Minibinder variants against Na+/H+ antiporter subunit E

The target was Na+/H+ antiporter subunit E from Verrucomicrobiae.

Target sequence: MKTRLSPTQKMIGWVRFAGFYLTEIFKSNLSIAWDVLTPEDKSSPGIIALDLPDGLSDAQILLISNLITMTPGSLSLDLCADRRTLLLHILYLDDVEKTRQHFLENYVHRVLHLS

Starting binder: SPPRLRAFPMFVETDDGPVFANAALIEYPDVSLLSVMYLAPDGRLVVARVLLDRDGRVDPDTVTVSDDDVSLDDAERLAERVAALAPFMQPHPV

The predicted pose of the binder on its target:
């Protein structure tokens, strides 16, 4: 994997990712707390397959898996034998393709680009 | 009824030192499936899978690994250490 970013630019990128990630954790916790406090179950759980791009190292795959699992309402269940498909459980699965793009753009591609 | 899910990243002590792992547990009434993803000492990603009984004990005959160079005994010991931490894994609503 190659990047054009300097070490300083990579550090700034990781700080921006941390900000995004904390926001995601906060939003996810609010959604779960609201669902617990209401009398109606609003969850729509589902399992999706996330197709990983070429160029990810084994360490990057593990990092992505851990970040997703630490996000409330999502977890990484398993990696398929092809090592290119990550199985995710999503508590509030509304639109499969939108959800897949969310993880690809905000988790997978950021990890790939910054490390 | 649907299974319960638990998952959490964790540090697990091994004979080669601590590893940072993604652990996921799918709990059915009488059996659970544990999947542990971690890096081998040389940086290769390993996936170890095992079944747990209803008391949370590893069934050693069910241990599998994704990597030919990782012994089943090593994977069993790792799985036992992860299984002991299962009460501390974050539950996920299903």
């Amino acid at each position: 994997m190659k990047t054009r970013l300097s070490p300083t630019q990579k550090m700034i990128g990781w700080v921006r990712f941390a900000g995004f990630y904390l926001t995601e954790i906060f939003k996810s916790n609010l959604s779960i707390a609201w669902d617990v406090l209401t009398p109606e179950d609003k969850s729509s759980p589902g399992i999706i397959a996330l197709d990983l791009p070429d160029g990810l190292s084994d360490a990057q795959i593990l990092l992505i898996s851990n970040l997703i699992t630490m996000t409330p309402g999502s977890l990484s269940l398993d990696l398929c034998a092809d090592r290119r498909t990550l199985l995710l459980h999503i508590l509030y699965l509304d639109d499969v393709e939108k959800t897949r793009q969310h993880f690809l753009e905000n988790y997978v591609h950021r990890v790939l680009h910054l490390s | 009824s649907p299974p319960r899910l638990r998952a959490f990243p964790m540090f697990v002590e091994t004979d080669d030192g601590p590893v940072f792992a993604n652990a996921a547990l799918i709990e059915y009434p009488d059996v659970s499936l544990l999947s542990v993803m971690y890096l081998a000492p040389d940086g290769r990603l390993v996936v170890a899978r095992v079944l747990l009984d209803r008391d949370g004990r590893v069934d050693p005959d069910t241990v599998t690994v994704s990597d030919d160079d990782v012994s089943l005994d090593d994977a069993e010991r790792l799985a036992e250490r992860v299984a002991a931490l299962a009460p501390f894994m974050q539950p996920h609503p299903v």

All structures and binding changes described here were predicted by computation, and none was measured.

1. Predicted binding to the target after P9I/F20D: about unchanged from the starting binder, the first reference. Ile9 kept proline's packing on target Asn66 and Met70 but lost Thr69. Binder Phe20 had rested on target Asn66, whereas the smaller aspartate only grazed it and Leu62. The lost contacts apparently counted for little, and the reference stood.

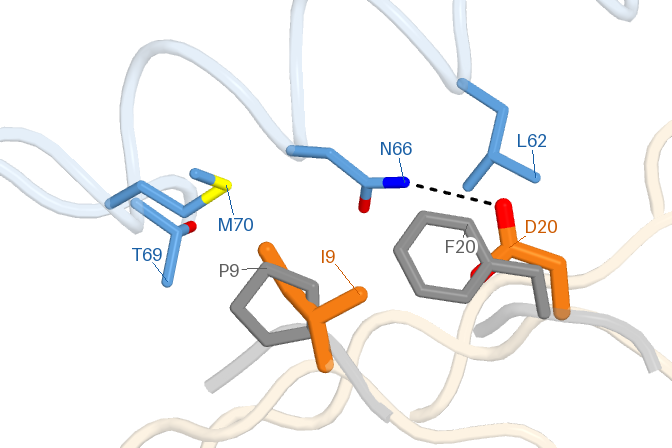
P9I/F20D beside target Leu62, Asn66, Thr69 and Met70, with old side chains gray, new ones orange and target residues blue. Throughout, dashed lines are the polar contacts of just the one model drawn; the text follows the consensus of the predictions, so the two can differ.

2. Y38F binding outlook: likely neutral. Both rings, on the binder's third strand, only brushed target Leu62, so removing the tyrosine hydroxyl probably cost the interface little. The swap was not kept.

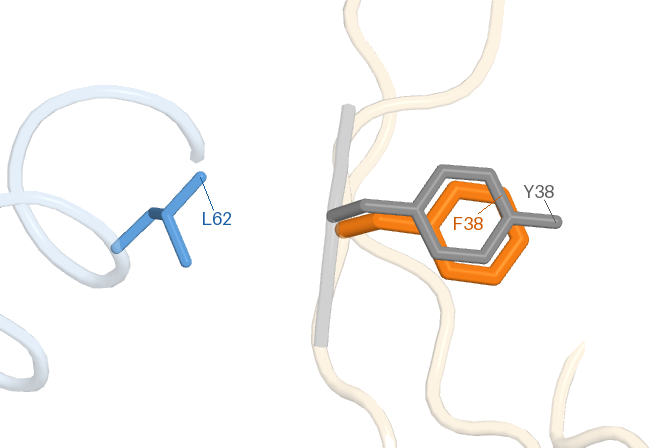
Y38F beside target Leu62.

3. Mutant R44Y. Predicted outcome: no clear change in affinity. Arg44, on the binder's fourth strand, had hardly reached target Asp58, while tyrosine lay against target Arg83. Binder Ser35 also gained a hydrogen bond to the backbone of target Leu77, and binder Met37 reached target Leu86. These added contacts brought no evident benefit, and the reference stayed.

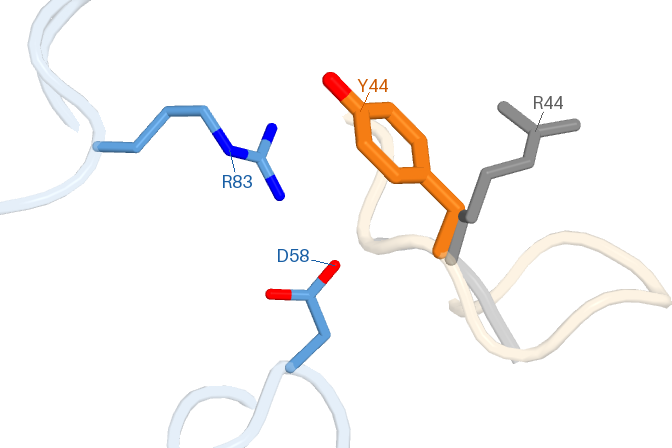
R44Y with target Asp58 and Arg83.

4. Predicted binding after N22D/L45R: greatly reduced. Binder Asn22 had hydrogen-bonded to target Asn66 and Thr69. Binder Leu45 had packed against target Asp58, Ile61 and Leu62, its backbone bonding to Asp58 and Arg83. The mutant could not be placed reliably on the target and was dropped. Burying new charges may have been costly, though neither swap was tested alone.

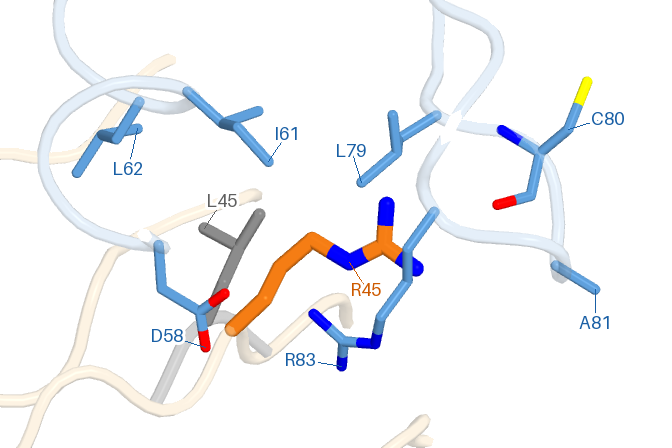
L45R laid onto the earlier design's pose, near target Asp58, Ile61, Leu62 and Arg83.

5. M37S/L39G binding outlook: likely strongly negative. On the binder's third strand, Met37 had leaned on target Asp78, and Leu39 had covered target Asp58, Ala59 and Leu62. No dependable binding arrangement emerged, and the pair was discarded. Both swaps removed nonpolar bulk, and flexible glycine may also have loosened the strand.

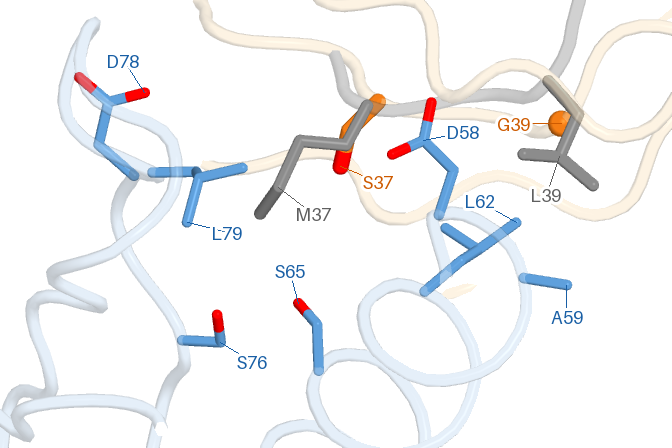
M37S/L39G with target Asp58, Ala59, Leu62 and Asp78.

6. Mutant G43S/R49N. Predicted outcome: affinity about the same. Binder position 43 stayed on the fringe of target Asp58. Asn49 gave up arginine's salt bridge to target Asp78 and its hydrogen bond to the Leu79 backbone. Binder Ser35 gained contacts with target Leu77 and Asp78, which may have compensated, or the salt bridge may simply have been worth little. Neither swap was kept.

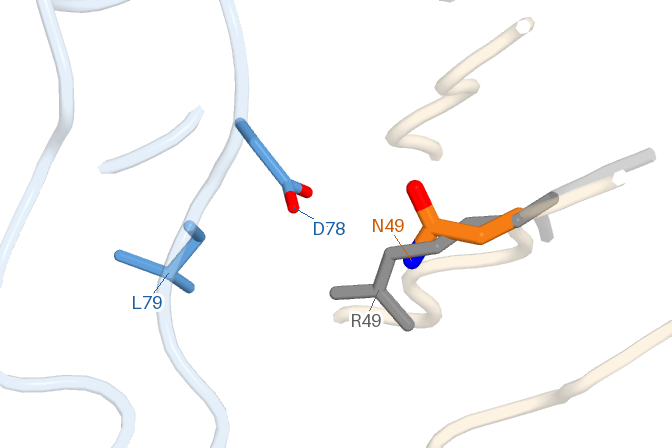
R49N beside target Asp78 and Leu79.

7. Predicted binding after L5P/S35T: improved. In a binder loop, Leu5 had packed only on target His89, while proline also met Leu75 and Leu77. Thr35 traded serine's hydrogen bond to target Asp78 for packing, and binder Pro93 left target Leu91. Wider coverage of the target's nonpolar strand surface was a plausible cause, but the swaps were not separated. This mutant became the reference.

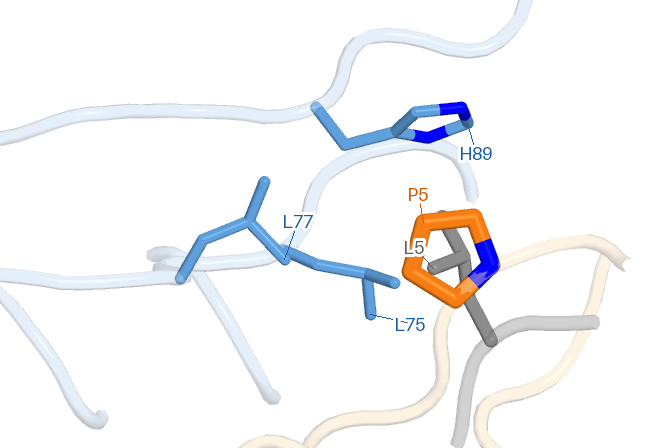
L5P with target Leu75, Leu77 and His89.

8. F20W binding outlook: likely positive. On the binder's second strand, phenylalanine had rested only on target Asn66. Tryptophan spread over Ala59, Leu62 and Leu63 of the same helix and hydrogen-bonded to Asn66. Its broad ring and NH donor seemed suited to a greasy patch with a polar edge. The binder's Ala21 backbone also bonded to target Asn66, and binder Met37 reached target Leu86. The swap was carried forward.

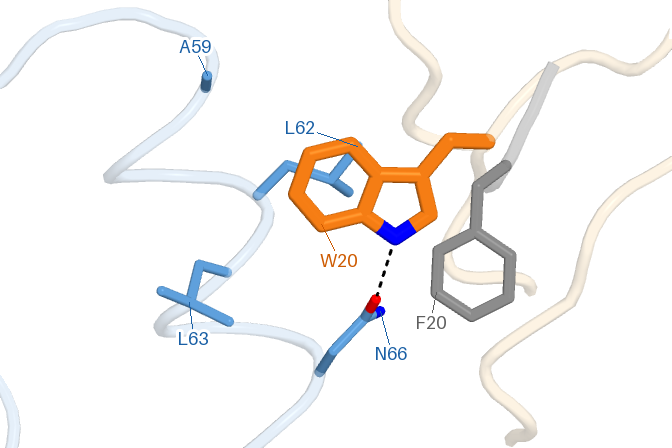
F20W with target Ala59, Leu62, Leu63 and Asn66.

9. Mutant A7W/V94R. Predicted outcome: loss of affinity. Ala7, on the binder's first strand, had sat against target Leu75, but tryptophan only skimmed it and Thr69. Binder Arg94 found no lasting partner. Packing on target Asn66 and Met70 passed from binder Pro9 to Met10, suggesting that the bulky ring had displaced the strand. The pair was dropped.

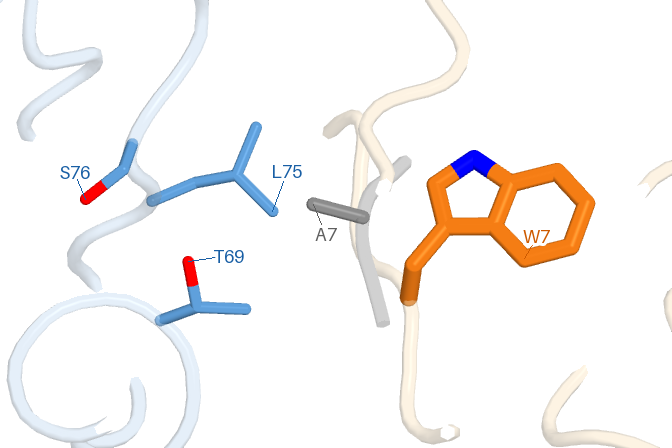
A7W near target Thr69, Leu75 and Ser76.

10. Predicted binding after P93V: essentially unchanged. In the binder's tail, proline had touched target Ile32, whereas valine lay on target Pro72. Binder His92 added a hydrogen bond to the backbone of target Gly73. This looked like an even exchange, and the reference kept Pro93.

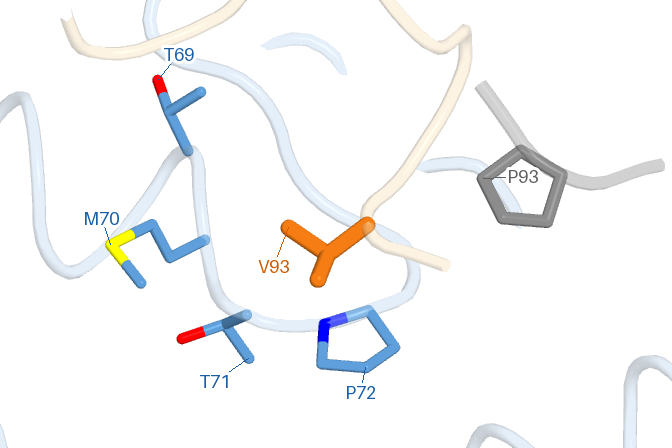
P93V near target Thr69, Met70, Thr71 and Pro72, with the old binder laid onto the new pose.

11. V94K binding outlook: likely neutral. The binder's terminal valine had made only glancing contact with target Ile32 and Val36, while lysine formed a salt bridge with target Asp41. Charge pairs at a mobile chain end compete with water, which may explain the lack of gain. The swap was not adopted.

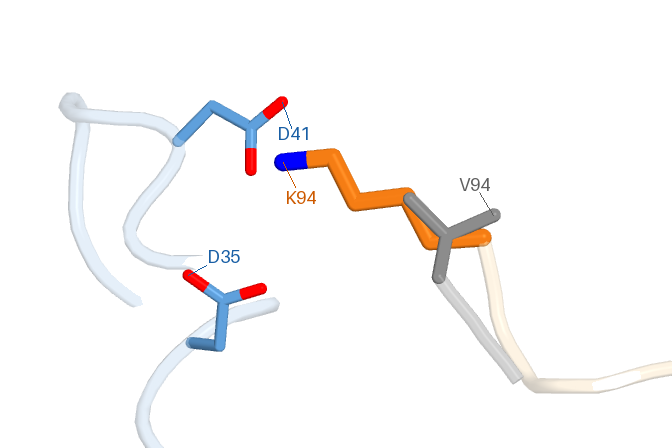
V94K with target Asp35 and Asp41.

12. Mutant F8L/R49P. Predicted outcome: large loss of affinity. Leu8 lost phenylalanine's faint contact with target Thr69, Pro49 lost arginine's bonds to target Asp78 and Leu79, and binder His92 left target Leu91. Mutant 6 had tolerated losing those same bonds, so a likelier cause was proline, which lacks a backbone NH, distorting the fourth strand. F8L could also have contributed, and both swaps were discarded.

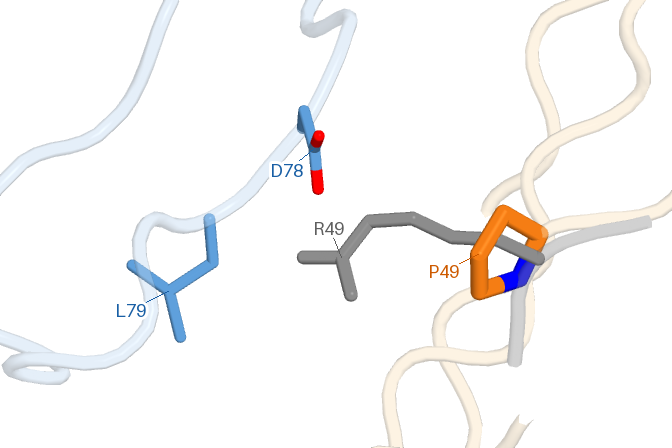
R49P beside target Asp78 and Leu79.

13. Predicted binding after A24F/H92S: reduced. Binder His92 had nestled among target Gly73, Leu75, His89 and Leu91, hydrogen-bonding to His89, and the short serine retained only Leu75. Phe24 met target Leu77 as alanine had, while binder Val47 lost target Leu79. Removing the histidine ring probably hurt, although crowding by Phe24 was also possible. The reference stood.

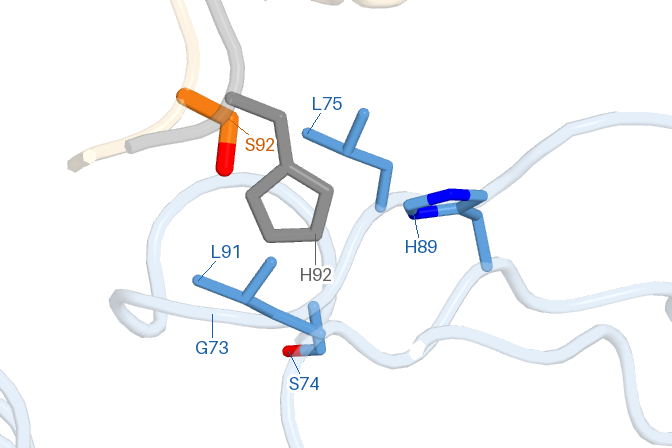
H92S with target Gly73, Ser74, Leu75, His89 and Leu91.

14. R6K/S66G binding outlook: likely negative. Lys6, like arginine, merely brushed target Leu75, and Gly66, in a binder loop, lost serine's marginal contact with target Arg83. Such small contact changes did not explain the decline. Neither swap was kept.

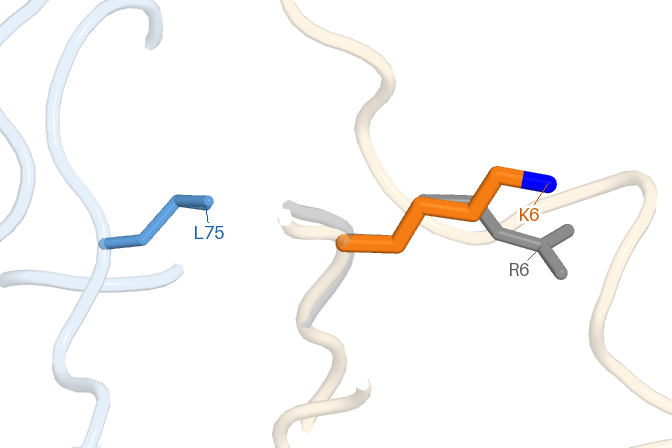
R6K beside target Leu75.

15. Mutant L39R/V47R. Predicted outcome: large loss of affinity. Arg39 kept leucine's contacts with target Ala59 and Leu62 but lost Asp58. Arg47 still lay on target Leu79 and now bonded to its backbone, but it brought a positive charge close to target Arg83. Binder Trp20 also lost its packing on target Ala59, Leu62 and Leu63. Repulsion and poorer helix coverage probably both mattered, and the pair was dropped.

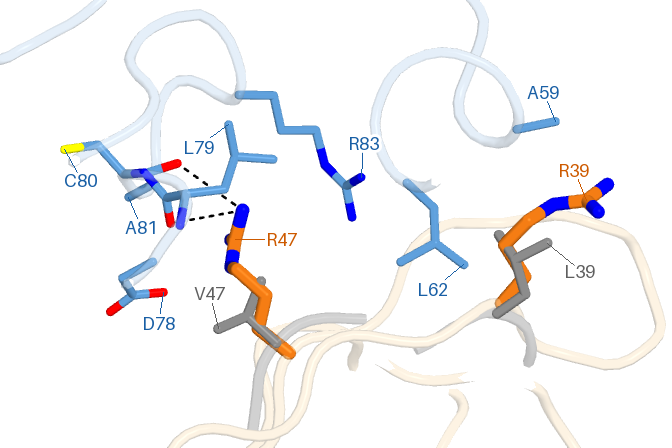
L39R/V47R with target Ala59, Leu62, Leu79 and Arg83.

16. Predicted binding after M37V/L45H: greatly reduced. The binder settled in a different orientation. Its residue 37 moved from target Asp78, Leu79 and Leu86 to Leu77 and His89, and its residue 45 left target Asp58, Ile61 and Arg83 for Leu75 and His89. The shorter valine, the more polar histidine or both may have undermined the original fit. The reference was retained.

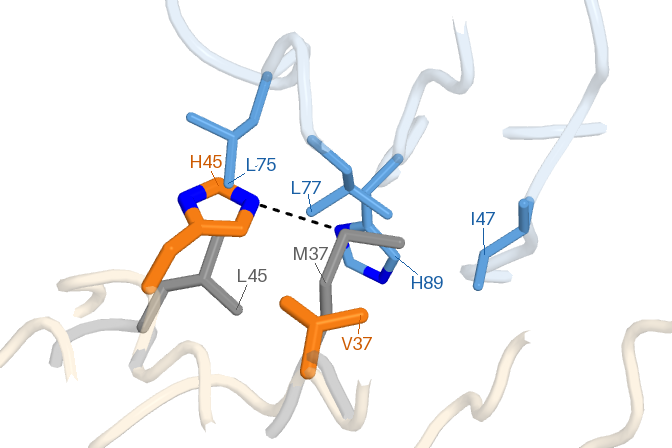
M37V/L45H near target Ile47, Leu75, Leu77 and His89, with the old binder laid onto the new pose.

17. N22H/S66D binding outlook: likely positive. His22 kept asparagine's hydrogen bonds to target Thr69 and the Ser76 backbone, lost the one to Asn66, and added packing on Ser65, Asn66, Thr69 and Ser76. Binder Asp66 bonded through its backbone to target Arg83. Better filling of a polar site and an acid near arginine could each have helped. Although binder Trp20 lost target Ala59 and its bond to Asn66, and binder Met37 left target Asp78, this mutant became the reference.

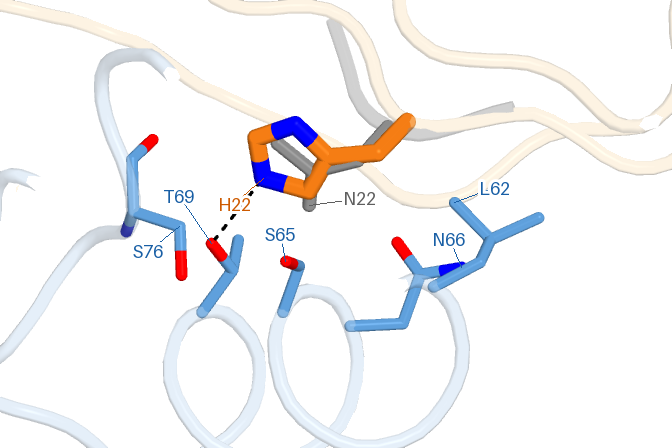
N22H with target Ser65, Asn66, Thr69 and Ser76.

18. Mutant P5Q/A7K. Predicted outcome: loss of affinity. Gln5 held target Leu75 but lost proline's contacts with Leu77 and His89, and Lys7 lost alanine's hold on that same Leu75. Binder Pro9 and His22 also shed contacts, though Met10 and Trp20 gained some. Long polar side chains seemed a poor match for this leucine-rich surface, and neither was kept.

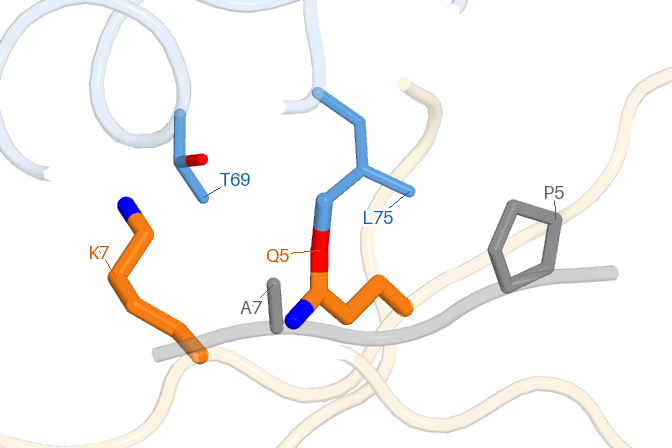
P5Q/A7K near target Thr69 and Leu75, with the old binder laid onto the new pose.

The best design was mutant 17, which carried L5P/F20W/N22H/S35T/S66D and was predicted to bind far better than the start, with a confidently modelled interface.

Final binder: SPPRPRAFPMFVETDDGPVWAHAALIEYPDVSLLTVMYLAPDGRLVVARVLLDRDGRVDPDTVTVDDDDVSLDDAERLAERVAALAPFMQPHPV

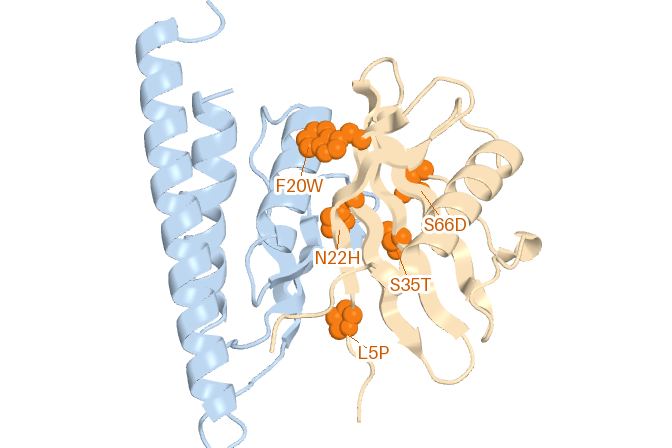
The whole final complex, with the target pale blue, the binder pale orange and side chains that differ from the start as orange spheres.

The predictions favored a binder that covered both the target helix running through Asp58 to Met70 and the neighboring strands. Against the helix, they favored a large aromatic at binder position 20, where tryptophan gave the only gain traced to a single swap, along with leucines at 39 and 45 and a hydrogen-bonding ring, histidine, at 22. Against target Leu75, Leu77 and His89, they favored the binder's compact, nonpolar Pro5, Ala7 and Ala24, together with its His92. Binder Thr35 and Asp66, facing target Asp78 and Arg83, accompanied gains but were never tested alone.

Adding a salt bridge at binder position 94 or losing one at 49 did not in itself appear to shift predicted affinity. The changes to avoid, all inferred from paired swaps, were charged or polar replacements for binder Leu39 and Leu45, shorter side chains at 37, 39 or 92, bulk at 7, proline within the fourth strand, and positive charge beside target Arg83.